Designing a minibinder for a MafI family immunity protein

A glutamate on a short loop between two helices marks this site, with aromatic and aliphatic side chains close by and more acidic ones along the neighbouring helices. It belongs to the target, a MafI family immunity protein from Actinomycetes, whose sequence here may be a single domain.

Target sequence: MEPDYFMWVAAELRELASRLRGRLSDSAERLVEEYVSVNELGLALESLVDALAEAEQPVSADERATMLALANPMGLQDEVTRALAFCPLP

The starting design is a 91-residue minibinder: MTPEEIYYAAREKISESADAEAFREKNPFSEVFIHQDSSVFRYLVKAYKELGLEGVGELIREVLDLAESEIVRKGLERILEKYGVSEEDLR

A model of the two together, with the target as the first chain:
């Protein structure tokens, strides 16, 4: 059960990072992947949303919902919400 | 100590606080993530800041010292910065 869940979250994070490619710098993409590869999924998600917030990139309602769905089980709701406050809607 | 043992020690200290129930309601923790250093660490840092639990500071330091790699350690240090916690103040 636990390995299946972590694999699902890792896959979702990698797919999300791929979808955001044009909005993430190369170094941000590498950092997210590096955290996923060491099974630090919370650090990966946090790094991803921090990079978007720093660059003030647009994030759609659907993308926000995905990010929060990943954040909630890991206790990252506040961190993700705070970062997304800097991101406009498209 | 392992991250799991550190989490349970911290949970006992939190339970001694008059504000434990409110803290747990605001900051739910899923034990599915008990083996992620950052998950335990973030929970401890929140407890340290929100409840002022001095004994939790030593547990935070233990998780930091157990970091598996430099990239993980840097991620934990960034959490400390976000919460305004100095590593020097952890006792």
């Amino acid at each position: 059960m636990e390995p299946d869940y972590f694999m699902w979250v890792a896959a979702e994070l990698r797919e999300l990072a791929s979808r955001l490619r044009g909005r993430l710098s190369d170094s941000a993409e590498r950092l997210v992947e590096e955290y996923v590869s060491v099974n630090e999924l919370g650090l990966a998600l946090e790094s991803l949303v921090d990079a978007l917030a720093e660059a003030e990139q647009p994030v759609s309602a659907d993308e926000r919902a995905t990010m929060l769905a990943l954040a909630n089980p890991m206790g990252l709701q506040d961190e993700v919400t705070r970062a997304l406050a800097f991101c406009p809607l498209p | 100590m392992t991250p799991e043992e550190i989490y349970y020690a911290a949970r006992e200290k939190i339970s001694e606080s008059a504000d434990a129930e409110a803290f747990r309601e605001k900051n739910p923790f899923s034990e599915v993530f008990i083996h992620q250093d950052s998950s335990v660490f973030r929970y401890l840092v929140k407890a340290y800041k929100e409840l002022g639990l001095e004994g939790v500071g030593e547990l935070i330091r233990e998780v930091l010292d157990l970091a598996e790699s430099e990239i993980v350690r840097k991620g934990l240090e960034r959490i400390l910065e976000k919460y305004g916690v100095s590593e020097e103040d952890l006792r």

All structures and outcomes here are computed, and none has been checked by experiment. Each variant is made from the parent, meaning the best design so far, and compared with it. Mutations are always in the binder.

1. Q: What follows from changing Arg42 to Asn in helix 3? A: The predicted effect is negative, and the parent stays. Arg42 forms a salt bridge with the target's Glu46 and packs against its Leu76. Asparagine only grazes these residues, probably because it is too short to reach well, and it has no charge to offer the acid.

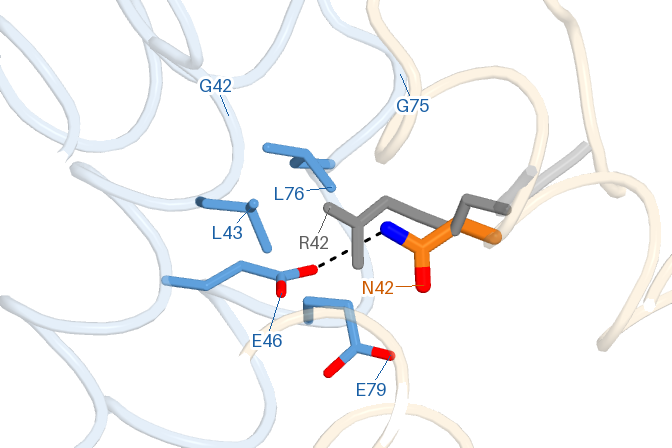
Arg42 to Asn near target Glu46, Leu76 and Glu79, with the old side chain gray, the new one orange and target residues blue. Throughout, dashed lines are the polar contacts of just the one model drawn; the description keeps to bonds found in a majority of the models.

2. Q: What does Arg42 to Thr do? A: This mutation has a strongly negative predicted effect and is dropped. The binder can no longer be placed reliably on the target. Threonine, short and neutral, presumably cannot replace arginine's pairing with target Glu46, though without a dependable structure it is unclear why it fares worse than asparagine.

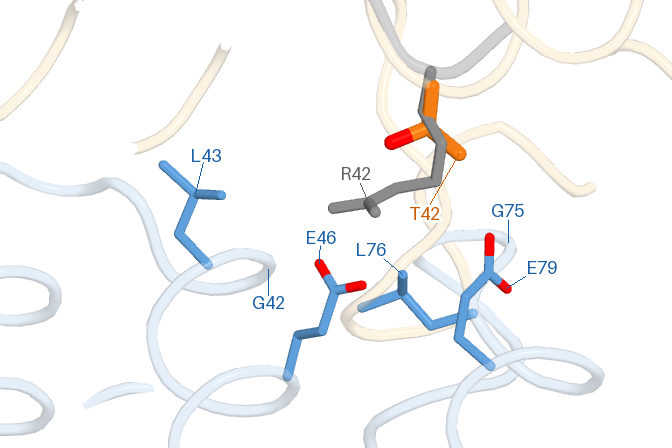
Arg42 to Thr, laid onto the parent's pose near target Glu46, Leu76 and Glu79.

3. Q: How do Pro28 to Asn, Phe33 to Trp, Val72 to Arg and Tyr83 to His fare together? A: Their predicted effect is strongly negative, so none is kept. No trustworthy binding arrangement emerges. In the parent, loop residue Phe33 rests on target Tyr5, Phe6, Pro73 and Met74, Tyr83 hydrogen-bonds to target Glu79, and Pro28 and Val72 make only glancing contact. The larger tryptophan or arginine might crowd the interface, but no single mutation can be blamed.

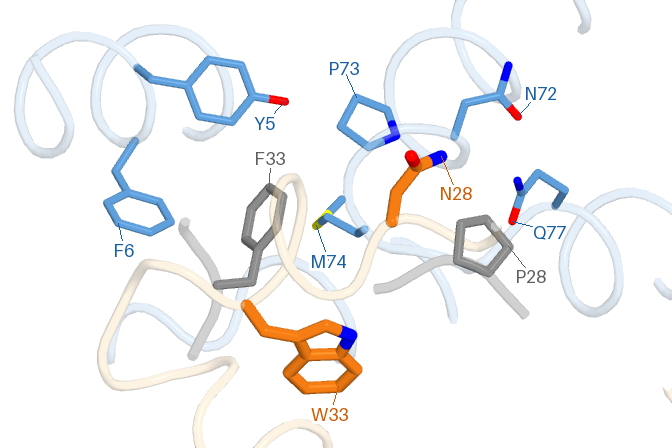
Phe33 to Trp and Pro28 to Asn, laid onto the parent's pose near target Tyr5, Phe6, Pro73 and Met74.

4. Q: What happens with Ile71 to Val in helix 5? A: The predicted effect is neutral, and the parent remains. Valine gives up packing on target Leu31 but still lies against Glu34 and Tyr35, keeping the backbone hydrogen bond to Tyr35. Elsewhere, binder Lys46 loses its salt bridge to target Glu79. Either branched hydrophobic side chain seems adequate here.

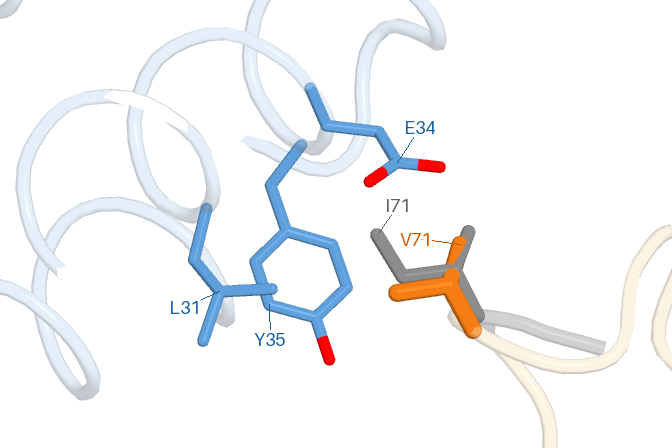
Ile71 to Val beside target Leu31, Glu34 and Tyr35.

5. Q: What comes of Ser30 to Pro, in a loop? A: The predicted effect is positive, making this variant the parent. Serine merely brushes target Pro73, whereas proline packs on Met74, and binder Gln36 gains contact with target Asn39. Proline's nonpolar ring suits a methionine neighbour, and its restricted backbone may also steady the loop.

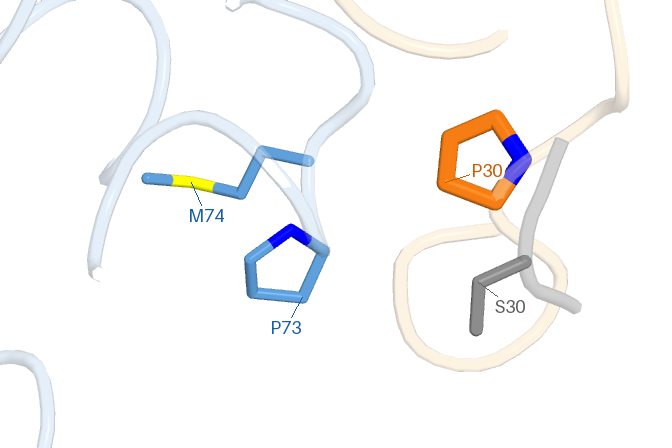
Ser30 to Pro beside target Pro73 and Met74.

6. Q: How does Arg42 to Glu fare? A: It is discarded, with a strongly negative predicted effect. In this parent, arginine bridges to target Glu46 and Glu79. Glutamate puts a negative charge beside those same acids, so repulsion probably replaces attraction. Binder Pro30 and Val32 also lose their packing, and Asp37 loses its backbone hydrogen bond to target Glu40.

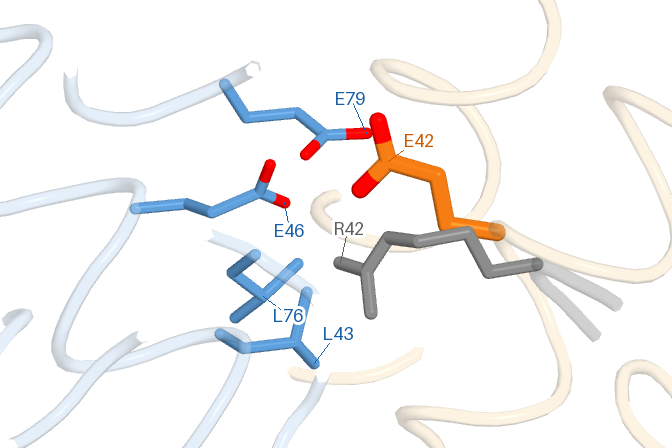
Arg42 to Glu among target Leu43, Glu46, Leu76 and Glu79.

7. Q: What is the result of Ser38 to Tyr in helix 3? A: The predicted effect is negative, leaving the parent in place. Serine hydrogen-bonds to target Glu40 through both backbone and side chain, and packs on Leu43. Tyrosine instead spreads over Gly42, Leu43 and Leu76 and bonds to Glu46. Binder Gln36 meanwhile loses contacts along target Asn39 to Leu41, suggesting that the bulky ring costs a close fit to that stretch.

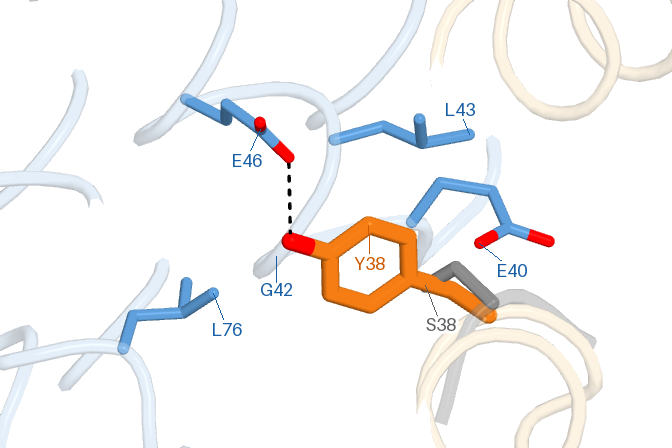
Ser38 to Tyr among target Glu40, Gly42, Leu43, Glu46 and Leu76.

8. Q: What about Phe33 to Leu, Gln36 to Ala, Val72 to Ile and Arg78 to Val in combination? A: The set is rejected, its predicted effect being strongly negative. The binder shifts, and Leu33 retains only target Phe6. Ala36 loses glutamine's hold on target Asn39 to Leu41, and Val78 loses arginine's salt bridges to Asp50 and Glu54. Ile72 gains packing on target Val38 and Glu40, apparently too little to compensate. The individual contributions cannot be separated.

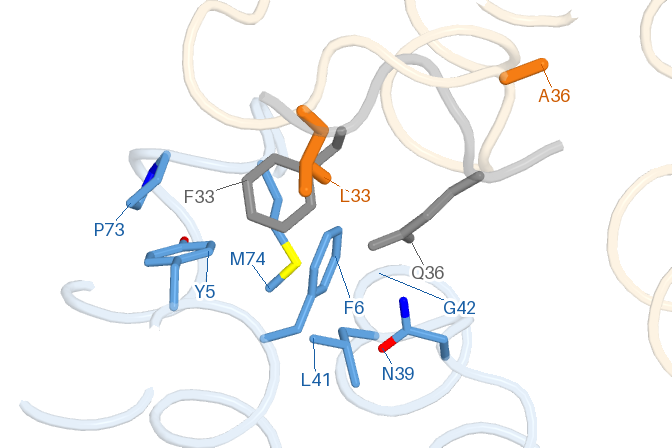
Phe33 to Leu and Gln36 to Ala near target Tyr5, Phe6, Asn39, Leu41 and Met74.

9. Q: What do His35 to Val, Ser38 to Gln, Gly75 to Tyr and Arg78 to Tyr do together? A: The predicted effect is strongly negative, and the parent stands. The binder's placement becomes uncertain. In the parent, His35 has no lasting target contact, Ser38 bonds to target Glu40, and Arg78 pairs with Asp50 and Glu54. Binder Gly75 lightly touches target Tyr35 and Leu43, where a ring may not fit. Lost bonds and crowding are both possible causes.

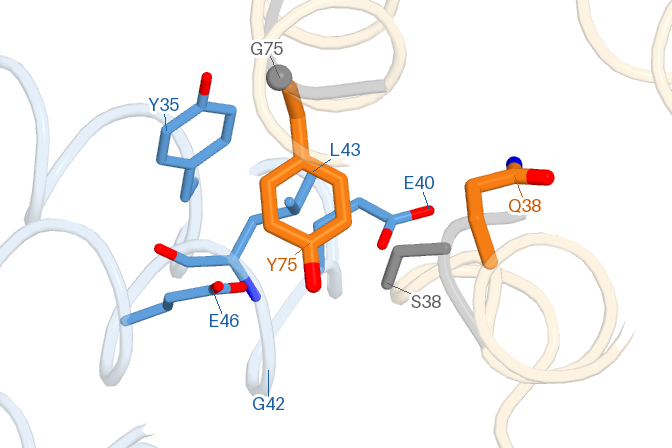
Gly75 to Tyr and Ser38 to Gln, laid onto the parent's pose near target Tyr35, Glu40 and Leu43.

10. Q: What does Phe33 to Asp do? A: A negative predicted effect rules it out. Aspartate keeps contact with target Met74 but loses Tyr5, Phe6 and Pro73, and binder Pro30 comes away from Met74. A small, charged group is probably a poor substitute for a ring on this largely nonpolar patch.

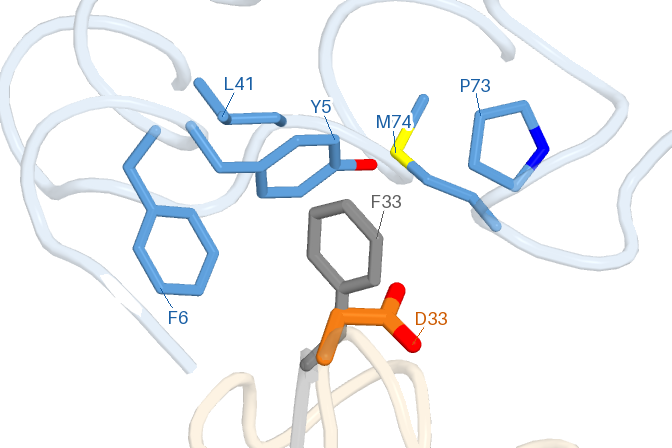
Phe33 to Asp near target Tyr5, Phe6, Pro73 and Met74.

11. Q: What follows from Gly75 to Arg in helix 5? A: The predicted effect is strongly negative, and glycine stays. No dependable complex is found. The parent's glycine lies near target Tyr35 and Leu43, possibly leaving no room for a long side chain. That would also fit the earlier variant carrying tyrosine here, although it had other mutations.

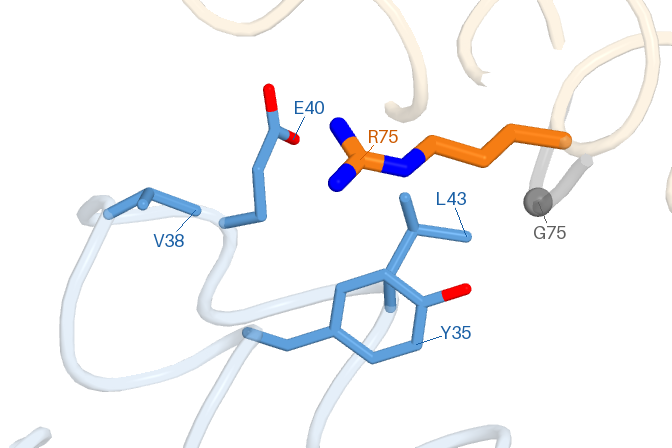
Gly75 to Arg near target Tyr35, Val38, Glu40 and Leu43.

12. Q: How does Gln36 to Asn, in a loop, compare? A: Its predicted effect is negative, so glutamine is retained. Glutamine packs on target Asn39 and Glu40 and hydrogen-bonds to the backbone of Leu41. Asparagine, a carbon shorter, bonds to Glu40 instead, while binder Asp37 and Ser38 lose their backbone bonds to that residue. The amide's reach appears to matter to its neighbours too.

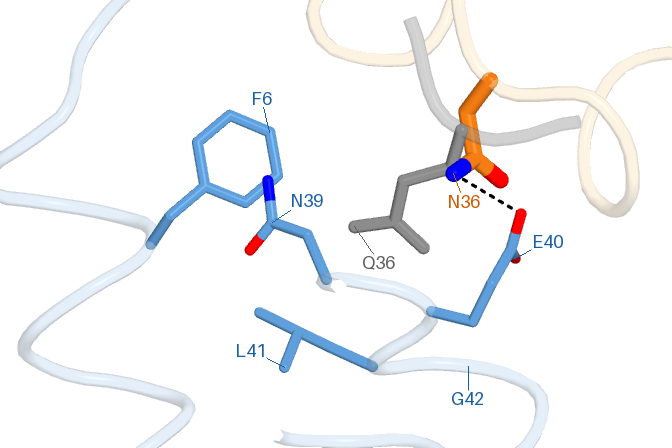
Gln36 to Asn beside target Asn39, Glu40, Leu41 and Gly42.

13. Q: What happens with Lys82 to Ile in helix 5? A: The parent is kept, as the predicted effect is negative. Lysine forms salt bridges with target Glu46 and Asp50, whereas isoleucine makes no persistent target contact. Losing a long, positive side chain opposite these acids is the likely cost.

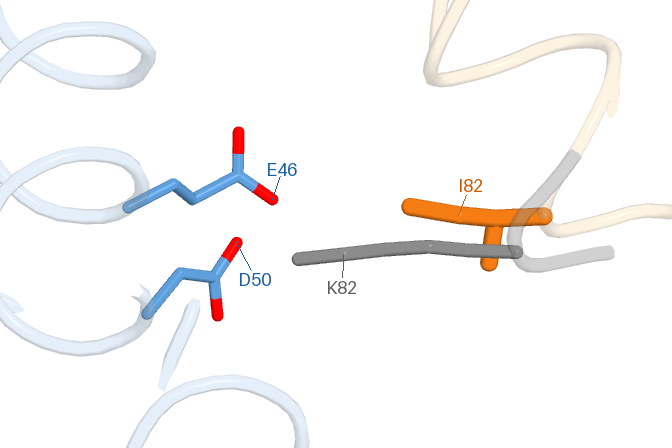
Lys82 to Ile opposite target Glu46 and Asp50.

14. Q: What comes of Val72 to Ser in helix 5? A: The predicted effect is strongly negative, and valine remains. Valine only skims target Tyr35, Val38, Glu40 and Leu43, and serine skims just Val38 and Glu40, which hardly explains so large a change. Binder Gln36 also loses contacts with target Asn39 to Leu41, so valine may support the interface indirectly.

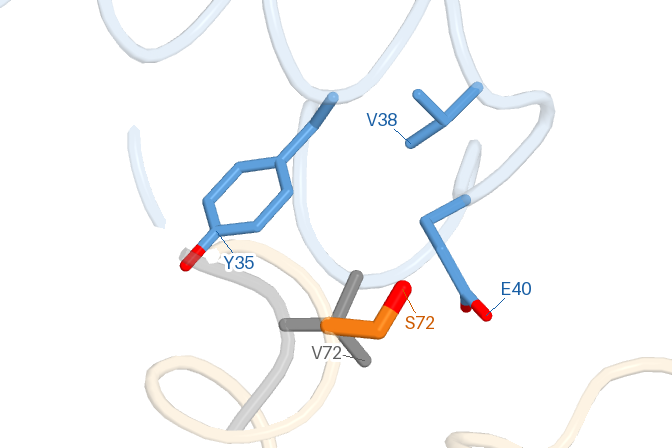
Val72 to Ser near target Tyr35, Val38 and Glu40.

15. Q: What is the result of Phe33 to Tyr? A: This variant has a positive predicted effect and becomes the parent. The ring keeps its packing on target Tyr5, Phe6, Pro73 and Met74, now also reaches Leu41, and adds a hydrogen bond to Tyr5. Unlike aspartate, tyrosine supplies a polar group while still covering the patch, which plausibly explains the gain.

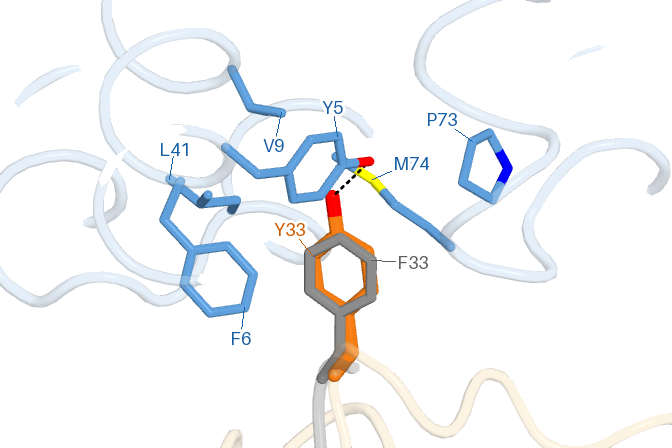
Phe33 to Tyr among target Tyr5, Phe6, Leu41, Pro73 and Met74.

16. Q: What does Lys46 to His do in helix 3? A: With a strongly negative predicted effect, it is set aside. Lysine's salt bridge to target Glu79 disappears, and histidine, shorter and mostly uncharged, finds no stable partner. Binder Pro30, Val32 and Tyr33 each lose some packing too. Since the Ile71 to Val variant lost this bridge without penalty, the wider loosening may matter as well.

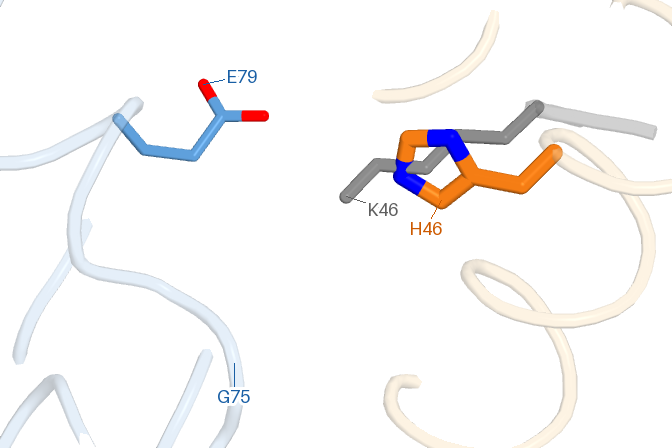
Lys46 to His near target Gly75 and Glu79.

17. Q: How do Tyr33 to His, Gln36 to Arg, Lys74 to Glu and Tyr83 to Arg fare together? A: The predicted effect is strongly negative, and none carries forward. The binder moves, His33 loses the aromatic patch, and Arg36 gives up glutamine's bonds to the backbone of target Asn39 and Leu41. Position 74 only brushes target Tyr35 either way. Arg83 turns a hydrogen bond with target Glu79 into a salt bridge, but any benefit is hidden within the combination.

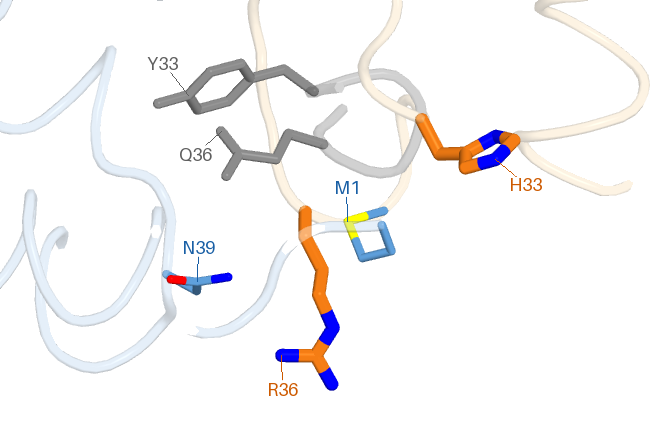
Tyr33 to His and Gln36 to Arg near target Met1 and Asn39, with the parent laid onto the variant's pose.

18. Q: What about Val32 to Leu, Asp37 to Ala, Ile71 to Val and Ser86 to Lys in combination? A: Their predicted effect is positive, and all are carried forward. In helix 3, Ala37 keeps the backbone hydrogen bond to target Glu40 while removing a negative charge beside it. Leu32 touches target Tyr5 and Phe6 more lightly than valine, Val71 packs on Glu34 and Tyr35 but not Leu31, and position 86 has no regular target contact before or after. Relieved repulsion is a plausible reason, but no variant tests Asp37 to Ala alone.

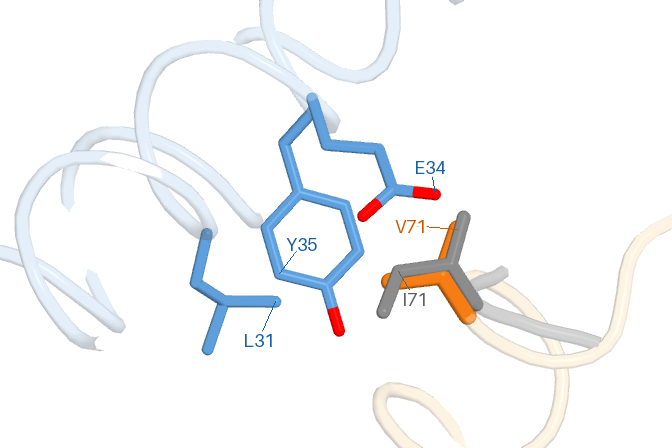
Ile71 to Val beside target Leu31, Glu34 and Tyr35.

Variant 18 is the best design overall, with a confidently modelled interface and a large predicted improvement on the start. It carries Ser30 to Pro, Val32 to Leu, Phe33 to Tyr, Asp37 to Ala, Ile71 to Val and Ser86 to Lys.

Final sequence: MTPEEIYYAAREKISESADAEAFREKNPFPELYIHQASSVFRYLVKAYKELGLEGVGELIREVLDLAESEVVRKGLERILEKYGVKEEDLR

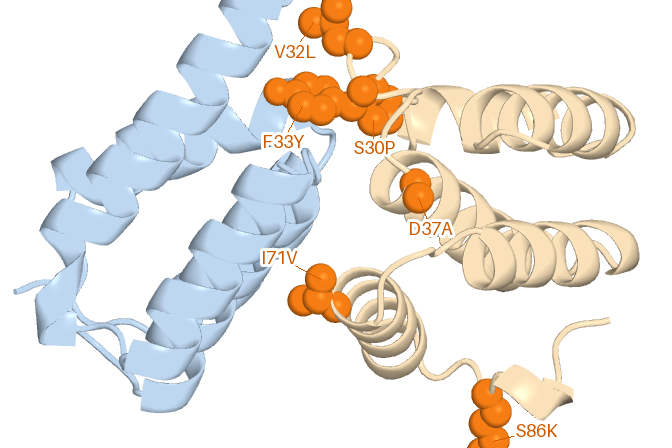
The final complex, with the target pale blue, the binder pale orange and side chains that differ from the start as orange spheres.

For this target, the predictions favor an aromatic ring at binder position 33, preferably tyrosine, over target Tyr5, Phe6, Leu41, Pro73 and Met74, with proline at binder position 30 alongside. Around target Glu40, they favor glutamine at binder position 36, serine at 38 and possibly an uncharged residue at 37.

Long, positive side chains suit the acidic face: binder Arg42 and Lys82 opposite target Glu46, Lys82 also reaching Asp50, and binder Lys46 opposite Glu79. Binder Arg78 pairs with target Asp50 and Glu54, though it is never changed alone. Near target Tyr35, the predictions favor isoleucine or valine at binder position 71, valine at 72 and glycine at 75.

They disfavor acidic side chains at binder positions 33 and 42, shortening Gln36, stripping the positive charges, making position 72 polar, and adding bulk at 38 or 75.